# Recognition of a RelE/StbE family toxin by a nanobody

The target is an addiction module toxin of the RelE/StbE family from Eggerthellaceae, possibly one domain of the protein.

Target sequence: MYRSINSPAFERDVKKCMKKHWDMGSFKAAISAILHSDEEPIPLKYNDHALSGNLQGKRELHVKGRTSDWLIMYEIVDGVVGFARTGGHDDLF

Starting nanobody: QVQLQESGGGLVQPGGSLRLSCAASGTDVSLDFMGWYRQAPGKERELVASILSEDMRIYAESVEGRFTISRDNVKNTLYLQMNSLKPEDTAMYYCRDLVTGSWGQGTQVTVSS

Predicted structure:
Amino acid sequence: MYRSINSPAFERDVKKCMKKHWDMGSFKAAISAILHSDEEPIPLKYNDHALSGNLQGKRELHVKGRTSDWLIMYEIVDGVVGFARTGGHDDLF
Amino acid sequence: QVQLQESGGGLVQPGGSLRLSCAASGTDVSLDFMGWYRQAPGKERELVASILSEDMRIYAESVEGRFTISRDNVKNTLYLQMNSLKPEDTAMYYCRDLVTGSWGQGTQVTVSS
């Protein structure tokens, strides 16, 4: 399992998601999938993929898959997961 | 099966302090996302505080600086330290496991003006 760090922006984003009553059980499952990705592939339902352009090096994961736009933006550097942002597509882009 | 039991509520004067406890079984409070919610009569249940990790604690704006969420992994217990209490803090307070969605039965906090 990877170690992780949270950006200040990520922490603020999580607070917003909680205020909207978004499903924190699904969120924890998605976080766990990312952190265990050194041991097992991230499940396909998460539609995890690399970002490009000015976000090259970062990845995004869909917390509830294709049924919602809840995203986690992260990167993996030197065996550490850095959580950058989370929230709806319009909030992140 | 998750079981959550709150305690520590009571009647307190404005400016006073209380510490709420939530004894948990069927879950590990050090591993799950845990939180405190409250509900005043005629109002919706609202988030008060949550602990997602030792480095991520989230507070409602109305309690920030006054309330502190913590946990004791040995006792498997979640705490809410409430300082500088105000009449508007009067509510039923609930412990919640945010991952399973399970609720405790609640403990009443009454701050008399």

The site on the toxin combines a helical face, including Phe10, Glu11, Val14, Lys15, Met18, Met24, Phe27, Lys28, Ile31 and Leu35, with strand residues Ser4, Asn6 and Phe83. Numbering runs sequentially along each chain and follows no antibody scheme.

All structures and effects described here come from computation, and none is measured. Each variant is compared with the working design, the best so far. At first this is the starting nanobody, which has no reliably modelled placement on the toxin.

## CDR2 and CDR3 at the helical face

Methionine in place of the nanobody's Leu52 (CDR2), with valine in place of Leu98 (CDR3), is predicted to impair binding. Both substitutions preserve hydrophobic character while changing shape. Neither design docks convincingly, so contacts cannot explain the difference, and both leucines stay.

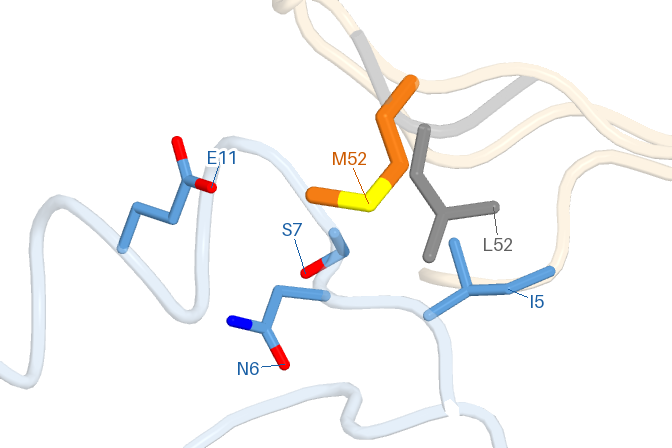
Methionine in place of Leu52 near toxin Ile5, Asn6, Ser7 and Glu11, with the old binder laid onto the new pose (old side chain gray, new orange, target residues blue). Only one of the repeated predictions is pictured each time, with dashes for its possible hydrogen bonds; the text follows the consensus of the predictions, so the two can differ.

Isoleucine in place of Ser53 is expected to enhance affinity. A defined complex now emerges, with Ile53 resting against the toxin's Ile31. The branched hydrocarbon probably offers this nonpolar patch a surface that a small hydroxyl side chain cannot. This variant becomes the working design.

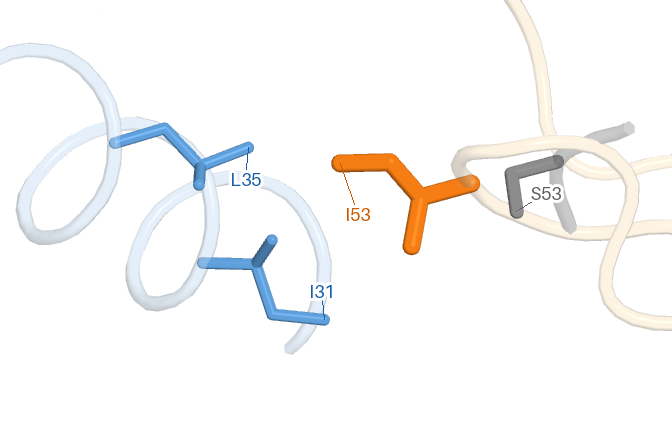
Isoleucine in place of Ser53 near toxin Ile31 and Leu35, with the old binder laid onto the new pose.

With tyrosine in place of Leu52 and asparagine in place of Ile53, predicted binding is sharply reduced. Leu52 grazes toxin Val14 and Met18, and Ile53 meets Ile31, whereas the variant has no dependable pose. Added bulk at one position or polarity at the other could be responsible, and the pair is dropped.

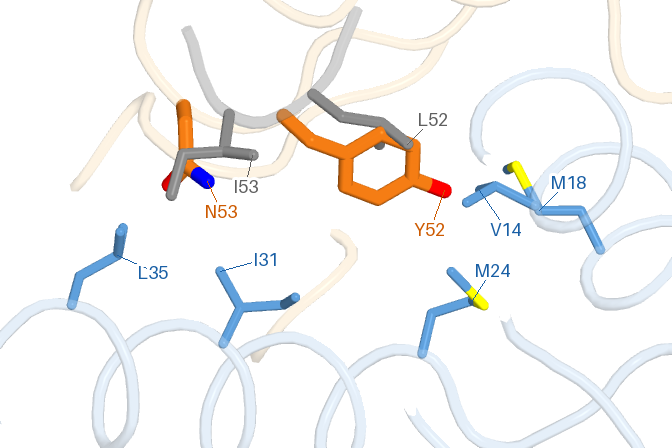
Tyrosine in place of Leu52 and asparagine in place of Ile53, with toxin Val14, Met18, Met24, Ile31 and Leu35.

Alanine in place of Ser50, together with leucine in place of Ile58, is predicted to be beneficial. Position 50 touches toxin Met18 either way, but alanine presents no hydroxyl to that nonpolar neighbor. Leu58 keeps isoleucine's contacts with Val14 and Lys15 and also reaches Glu11. Either change may contribute, and both are carried forward.

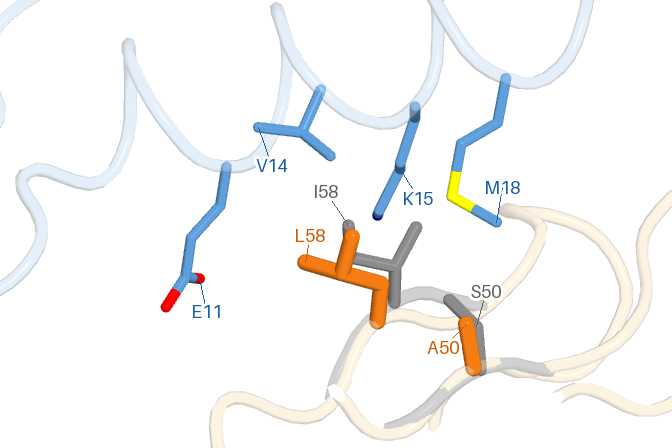
Alanine in place of Ser50 and leucine in place of Ile58, with toxin Glu11, Val14, Lys15 and Met18.

Leucine in place of Glu54 is expected to give a weaker binder. The glutamate only brushes toxin Ser4, yet with leucine the complex is no longer well defined. That slim contact explains little, though a polar residue may suit this partly exposed position. Glu54 is retained.

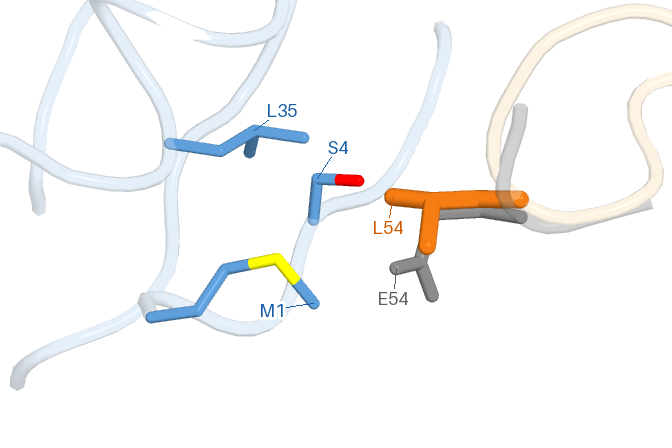
Leucine in place of Glu54, with toxin Met1, Ser4 and Leu35.

Isoleucine in place of Leu98 is predicted to improve binding. Both isomers lie against toxin Met18 and Met24. Elsewhere, the nanobody's Phe33 gains contact with Met24 and Ile53 with Leu35, while Ala50 leaves Met18. Branching nearer the backbone may seat the nanobody better against the two methionines. Ile98 joins the working design.

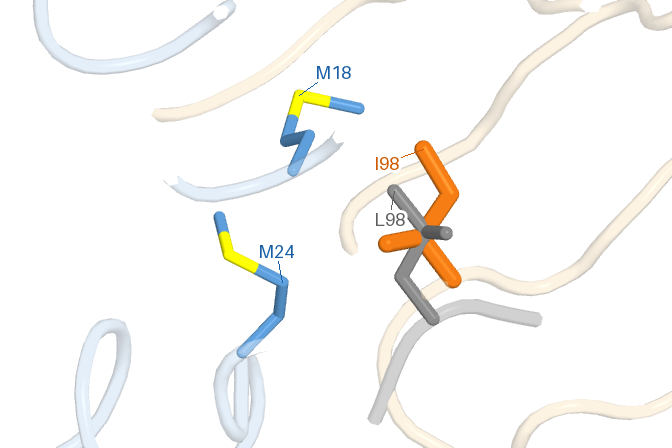
Isoleucine in place of Leu98, with toxin Met18 and Met24.

## CDR1 and the region around toxin Lys28

Serine in place of Asp28 is expected to enhance affinity greatly. Neither residue makes steady contact with the toxin, but the interface rearranges. The nanobody's framework residue Leu47 meets Lys15, and its Asp55 hydrogen-bonds to the backbone of Ser4 and, through its own backbone, to Asn6. Toxin Lys28 loses a salt bridge with Asp32 and a hydrogen bond with the Leu31 backbone, and Ile53 eases away from Ile31.

The effect is presumably indirect, perhaps through the shape or charge of CDR1. Ser28 is adopted, bringing these new Leu47 and Asp55 contacts into the working design.

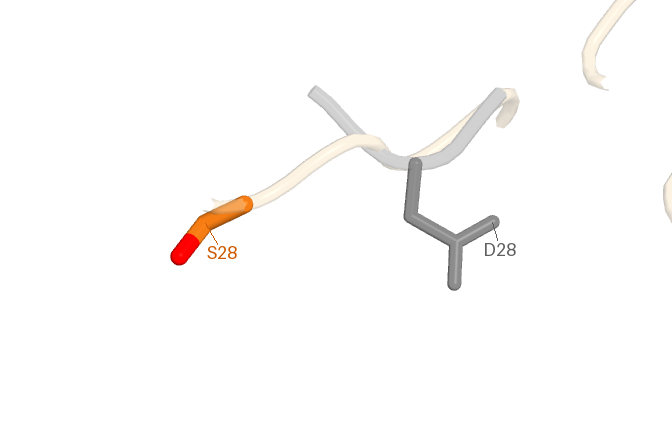
Serine in place of Asp28, with the old binder laid onto the new pose and no toxin residue close enough to be drawn.

Isoleucine in place of the nanobody's Leu31 is predicted to be deleterious. Neither side chain engages the toxin consistently. The Asp32 salt bridge to Lys28 returns and Ile53 meets toxin Ile31 and Leu35, but the new Leu47 and Asp55 contacts vanish. The loop seems to influence the whole pose, and Leu31 stays.

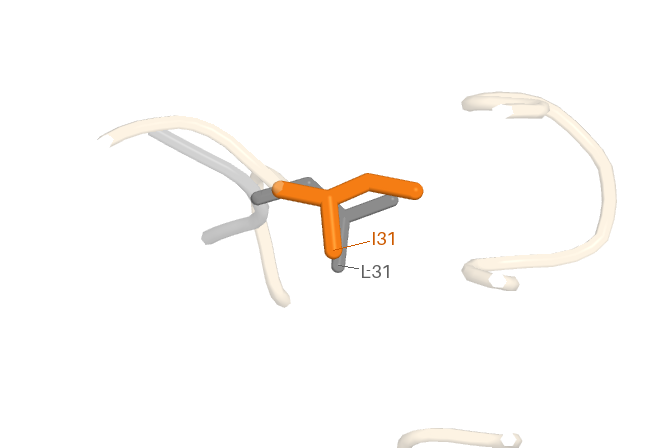
Isoleucine in place of Leu31, with no toxin residue close enough to be drawn.

Leucine in place of Phe33 is expected to make a much weaker binder. The aromatic ring spans toxin Met24, Phe27 and Lys28, while leucine reaches only Met24 and Lys28. Asp32 and Ile53 gain contacts with Lys28, but the Leu47 and Asp55 contacts are lost. The ring's breadth and its contact with Phe27 probably matter, so Phe33 is kept.

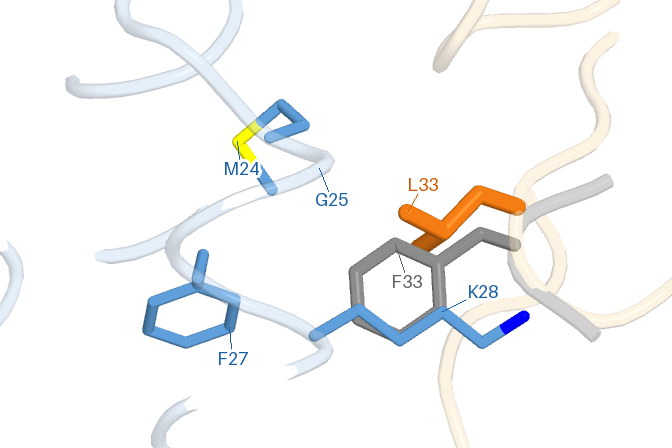
Leucine in place of Phe33, with toxin Met24, Gly25, Phe27 and Lys28.

## CDR2 between strand and helix

With phenylalanine in place of Ile53 and glutamine in place of Glu54, predicted binding is essentially unchanged. Ile53 only skims toxin Ser4, Ile31 and Leu35, whereas Phe53 nestles among Phe10, Ile31 and Phe83. Unlike Glu54, which now has no steady partner, Gln54 lies along Arg3 and hydrogen-bonds to Ser4 and the backbones of Tyr2 and Ser4.

The nanobody's Met56 also gains Glu11 and Val14, but the Leu47 contact with Lys15 and both Asp55 hydrogen bonds disappear. Gains and losses appear to cancel, and the working design stands.

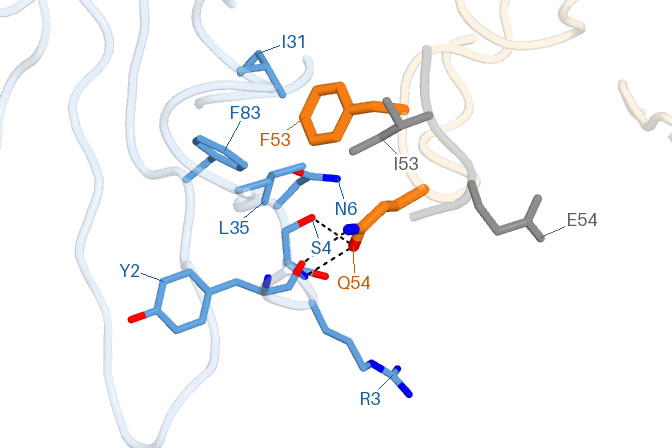
Phenylalanine in place of Ile53 and glutamine in place of Glu54, with toxin Tyr2, Arg3, Ser4, Ile31 and Phe83.

Proline in place of Leu58 is expected to reduce affinity. Leucine covers toxin Glu11, Val14 and Lys15, but the compact proline ring retains only Lys15. Leu47 also loses Lys15, although Leu52 gains Met18. Shorter reach along the helix is a likely cause, and proline is not adopted.

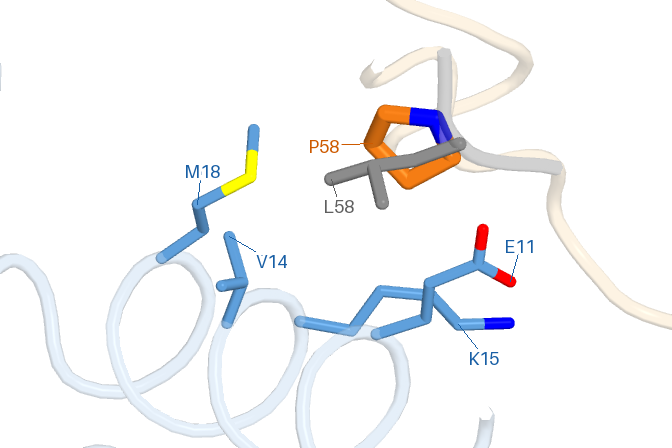
Proline in place of Leu58, with toxin Glu11, Val14, Lys15 and Met18.

Isoleucine in place of Leu58, restoring the original residue, is predicted to impair binding severely. It touches the same three toxin residues as leucine, so its own contacts do not explain the drop. Ile53 regains Ile31, while Leu47 loses Lys15 and Asp55 loses both hydrogen bonds. Leucine's branching pattern apparently supports a better overall fit, and it remains.

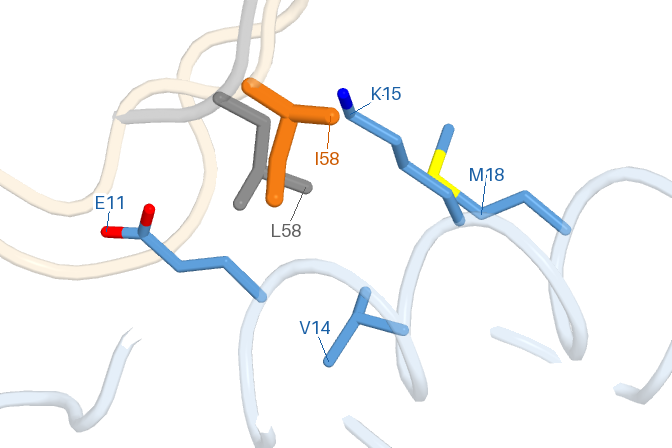
Isoleucine in place of Leu58, with toxin Glu11, Val14, Lys15 and Met18.

For serine in place of Asp32 with glutamine in place of Glu54, predicted binding is reduced. Position 32 makes only glancing contact with toxin Lys28 in either form. Gln54 again hydrogen-bonds to Tyr2 and Ser4, and touches Arg3 and Leu35. The Leu31 backbone bond to Lys28 returns, and Ile53 meets Ile31 and Leu35.

Once more, however, the Leu47 and Asp55 contacts are forfeited. Both variants containing Gln54 lose the Asp55 bonds, so the two residues may compete for the strand, though neither variant isolates the glutamine. The pair is set aside.

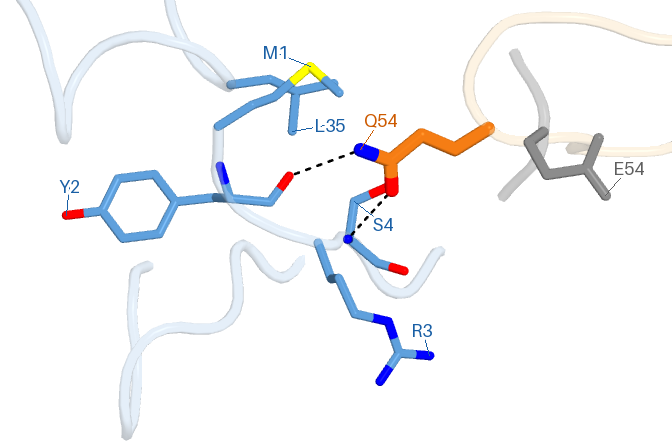
Glutamine in place of Glu54, with toxin Tyr2, Arg3, Ser4 and Leu35.

Leucine in place of Asp55 is predicted to be strongly deleterious. The hydrogen bonds to toxin Ser4 and Asn6 give way to a marginal contact with Asn6. Met56 also loses Phe83, and Leu47 loses Lys15. Leucine's side chain cannot accept a backbone hydrogen bond, which plausibly loosens the loop from the strand. Asp55 stays.

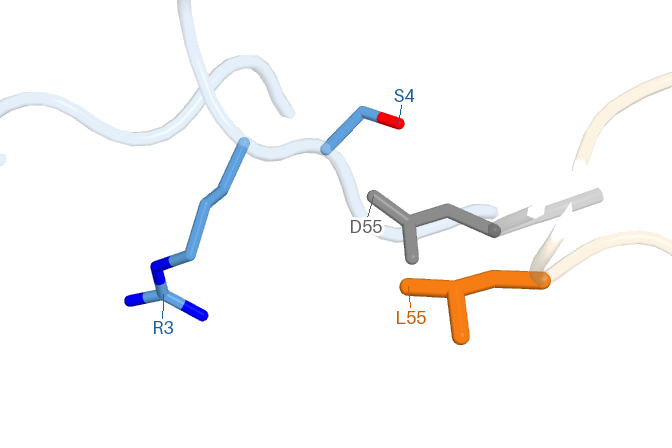
Leucine in place of Asp55, with toxin Arg3 and Ser4.

## Nonpolar surfaces facing CDR2 and CDR3

Glutamine in place of Leu52 is expected to reduce affinity markedly. Leucine makes only light contact with toxin Val14 and Phe27, yet the variant cannot be placed with confidence. An amide may be poorly tolerated in these nonpolar surroundings, or leucine may help shape the loop. Leu52 is kept.

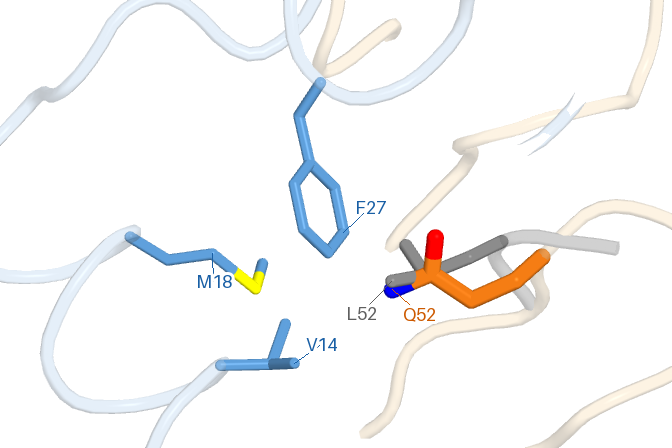
Glutamine in place of Leu52 near toxin Val14, Met18 and Phe27, with the variant laid onto the earlier design's pose.

With tyrosine in place of Met56, the nanobody is expected to be a far weaker binder. Methionine fits against toxin Asn6, Phe10 and Phe83, while the tyrosine variant has no settled binding mode. A flexible side chain can probably adapt to this space where a larger, rigid ring cannot. Met56 remains.

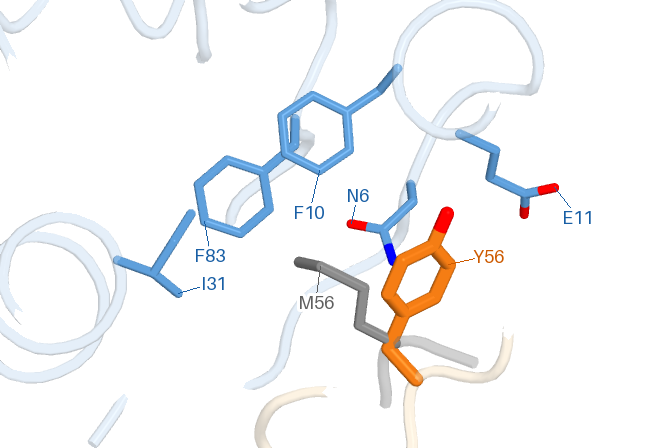
Tyrosine in place of Met56, with toxin Asn6, Phe10, Glu11, Ile31 and Phe83.

Methionine in place of Ile98 is predicted to impair binding substantially. It still touches toxin Met18 and Met24, but the Leu47 contact with Lys15 and both Asp55 hydrogen bonds are lost. Since isoleucine also outperforms leucine here, its compact, branched shape seems to matter beyond hydrophobicity alone. The substitution is discarded.

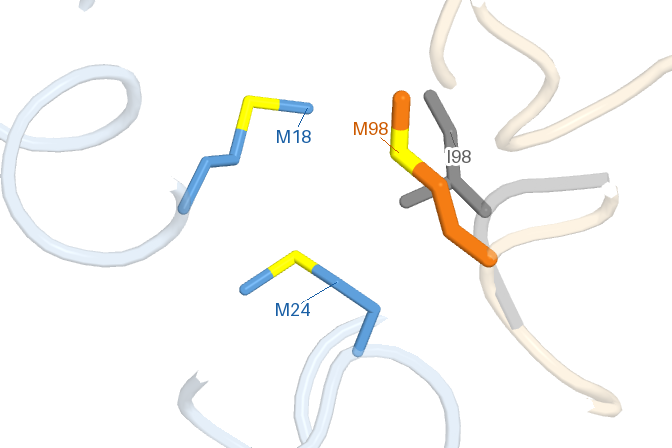
Methionine in place of Ile98, with toxin Met18 and Met24.

## The complex as a whole

The best design carries Ser28, Ala50, Ile53, Leu58 and Ile98. It has a confidently modelled interface and is predicted to bind far better than the starting nanobody.

Final sequence: QVQLQESGGGLVQPGGSLRLSCAASGTSVSLDFMGWYRQAPGKERELVAAILIEDMRLYAESVEGRFTISRDNVKNTLYLQMNSLKPEDTAMYYCRDIVTGSWGQGTQVTVSS

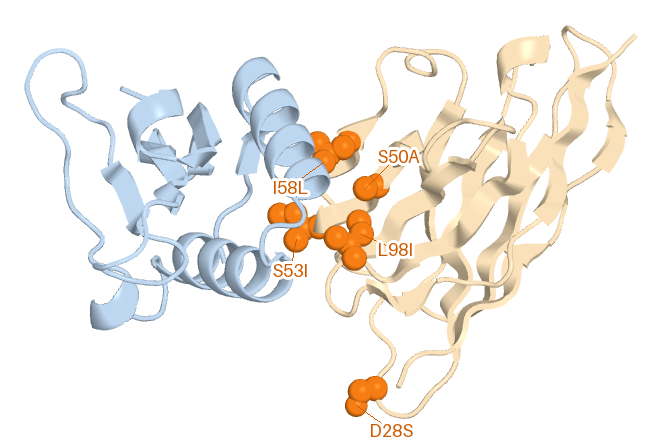
The whole final complex, with the toxin pale blue, the nanobody pale orange and side chains that differ from the start as orange spheres.

The predictions favor closely fitted hydrophobic side chains across the toxin's helical face: aromatic Phe33 against Met24, Phe27 and Lys28, Ile98 against Met18 and Met24, and Leu58 along Glu11, Val14 and Lys15. The nanobody's Leu47 adds contacts with Lys15 and Met18, its Tyr59 backbone hydrogen-bonds to Lys15, and its Val99 covers Gly25. At the strands, the models favor a hydrogen-bond acceptor, Asp55, facing the Ser4 backbone, and flexible Met56 beside Asn6, Phe10 and Phe83.

Around this core, the predictions prefer serine at nanobody position 28, leucine at 31 and 52, and a nonpolar residue at 53. They disfavor leucine at 33, 54 or 55, glutamine at 52, tyrosine at 56, proline or isoleucine at 58, and methionine at 98. Even swaps between isomers matter, and no variant that gains contacts at the cost of the Asp55 hydrogen bonds and the Leu47 contact with Lys15 is predicted to bind better.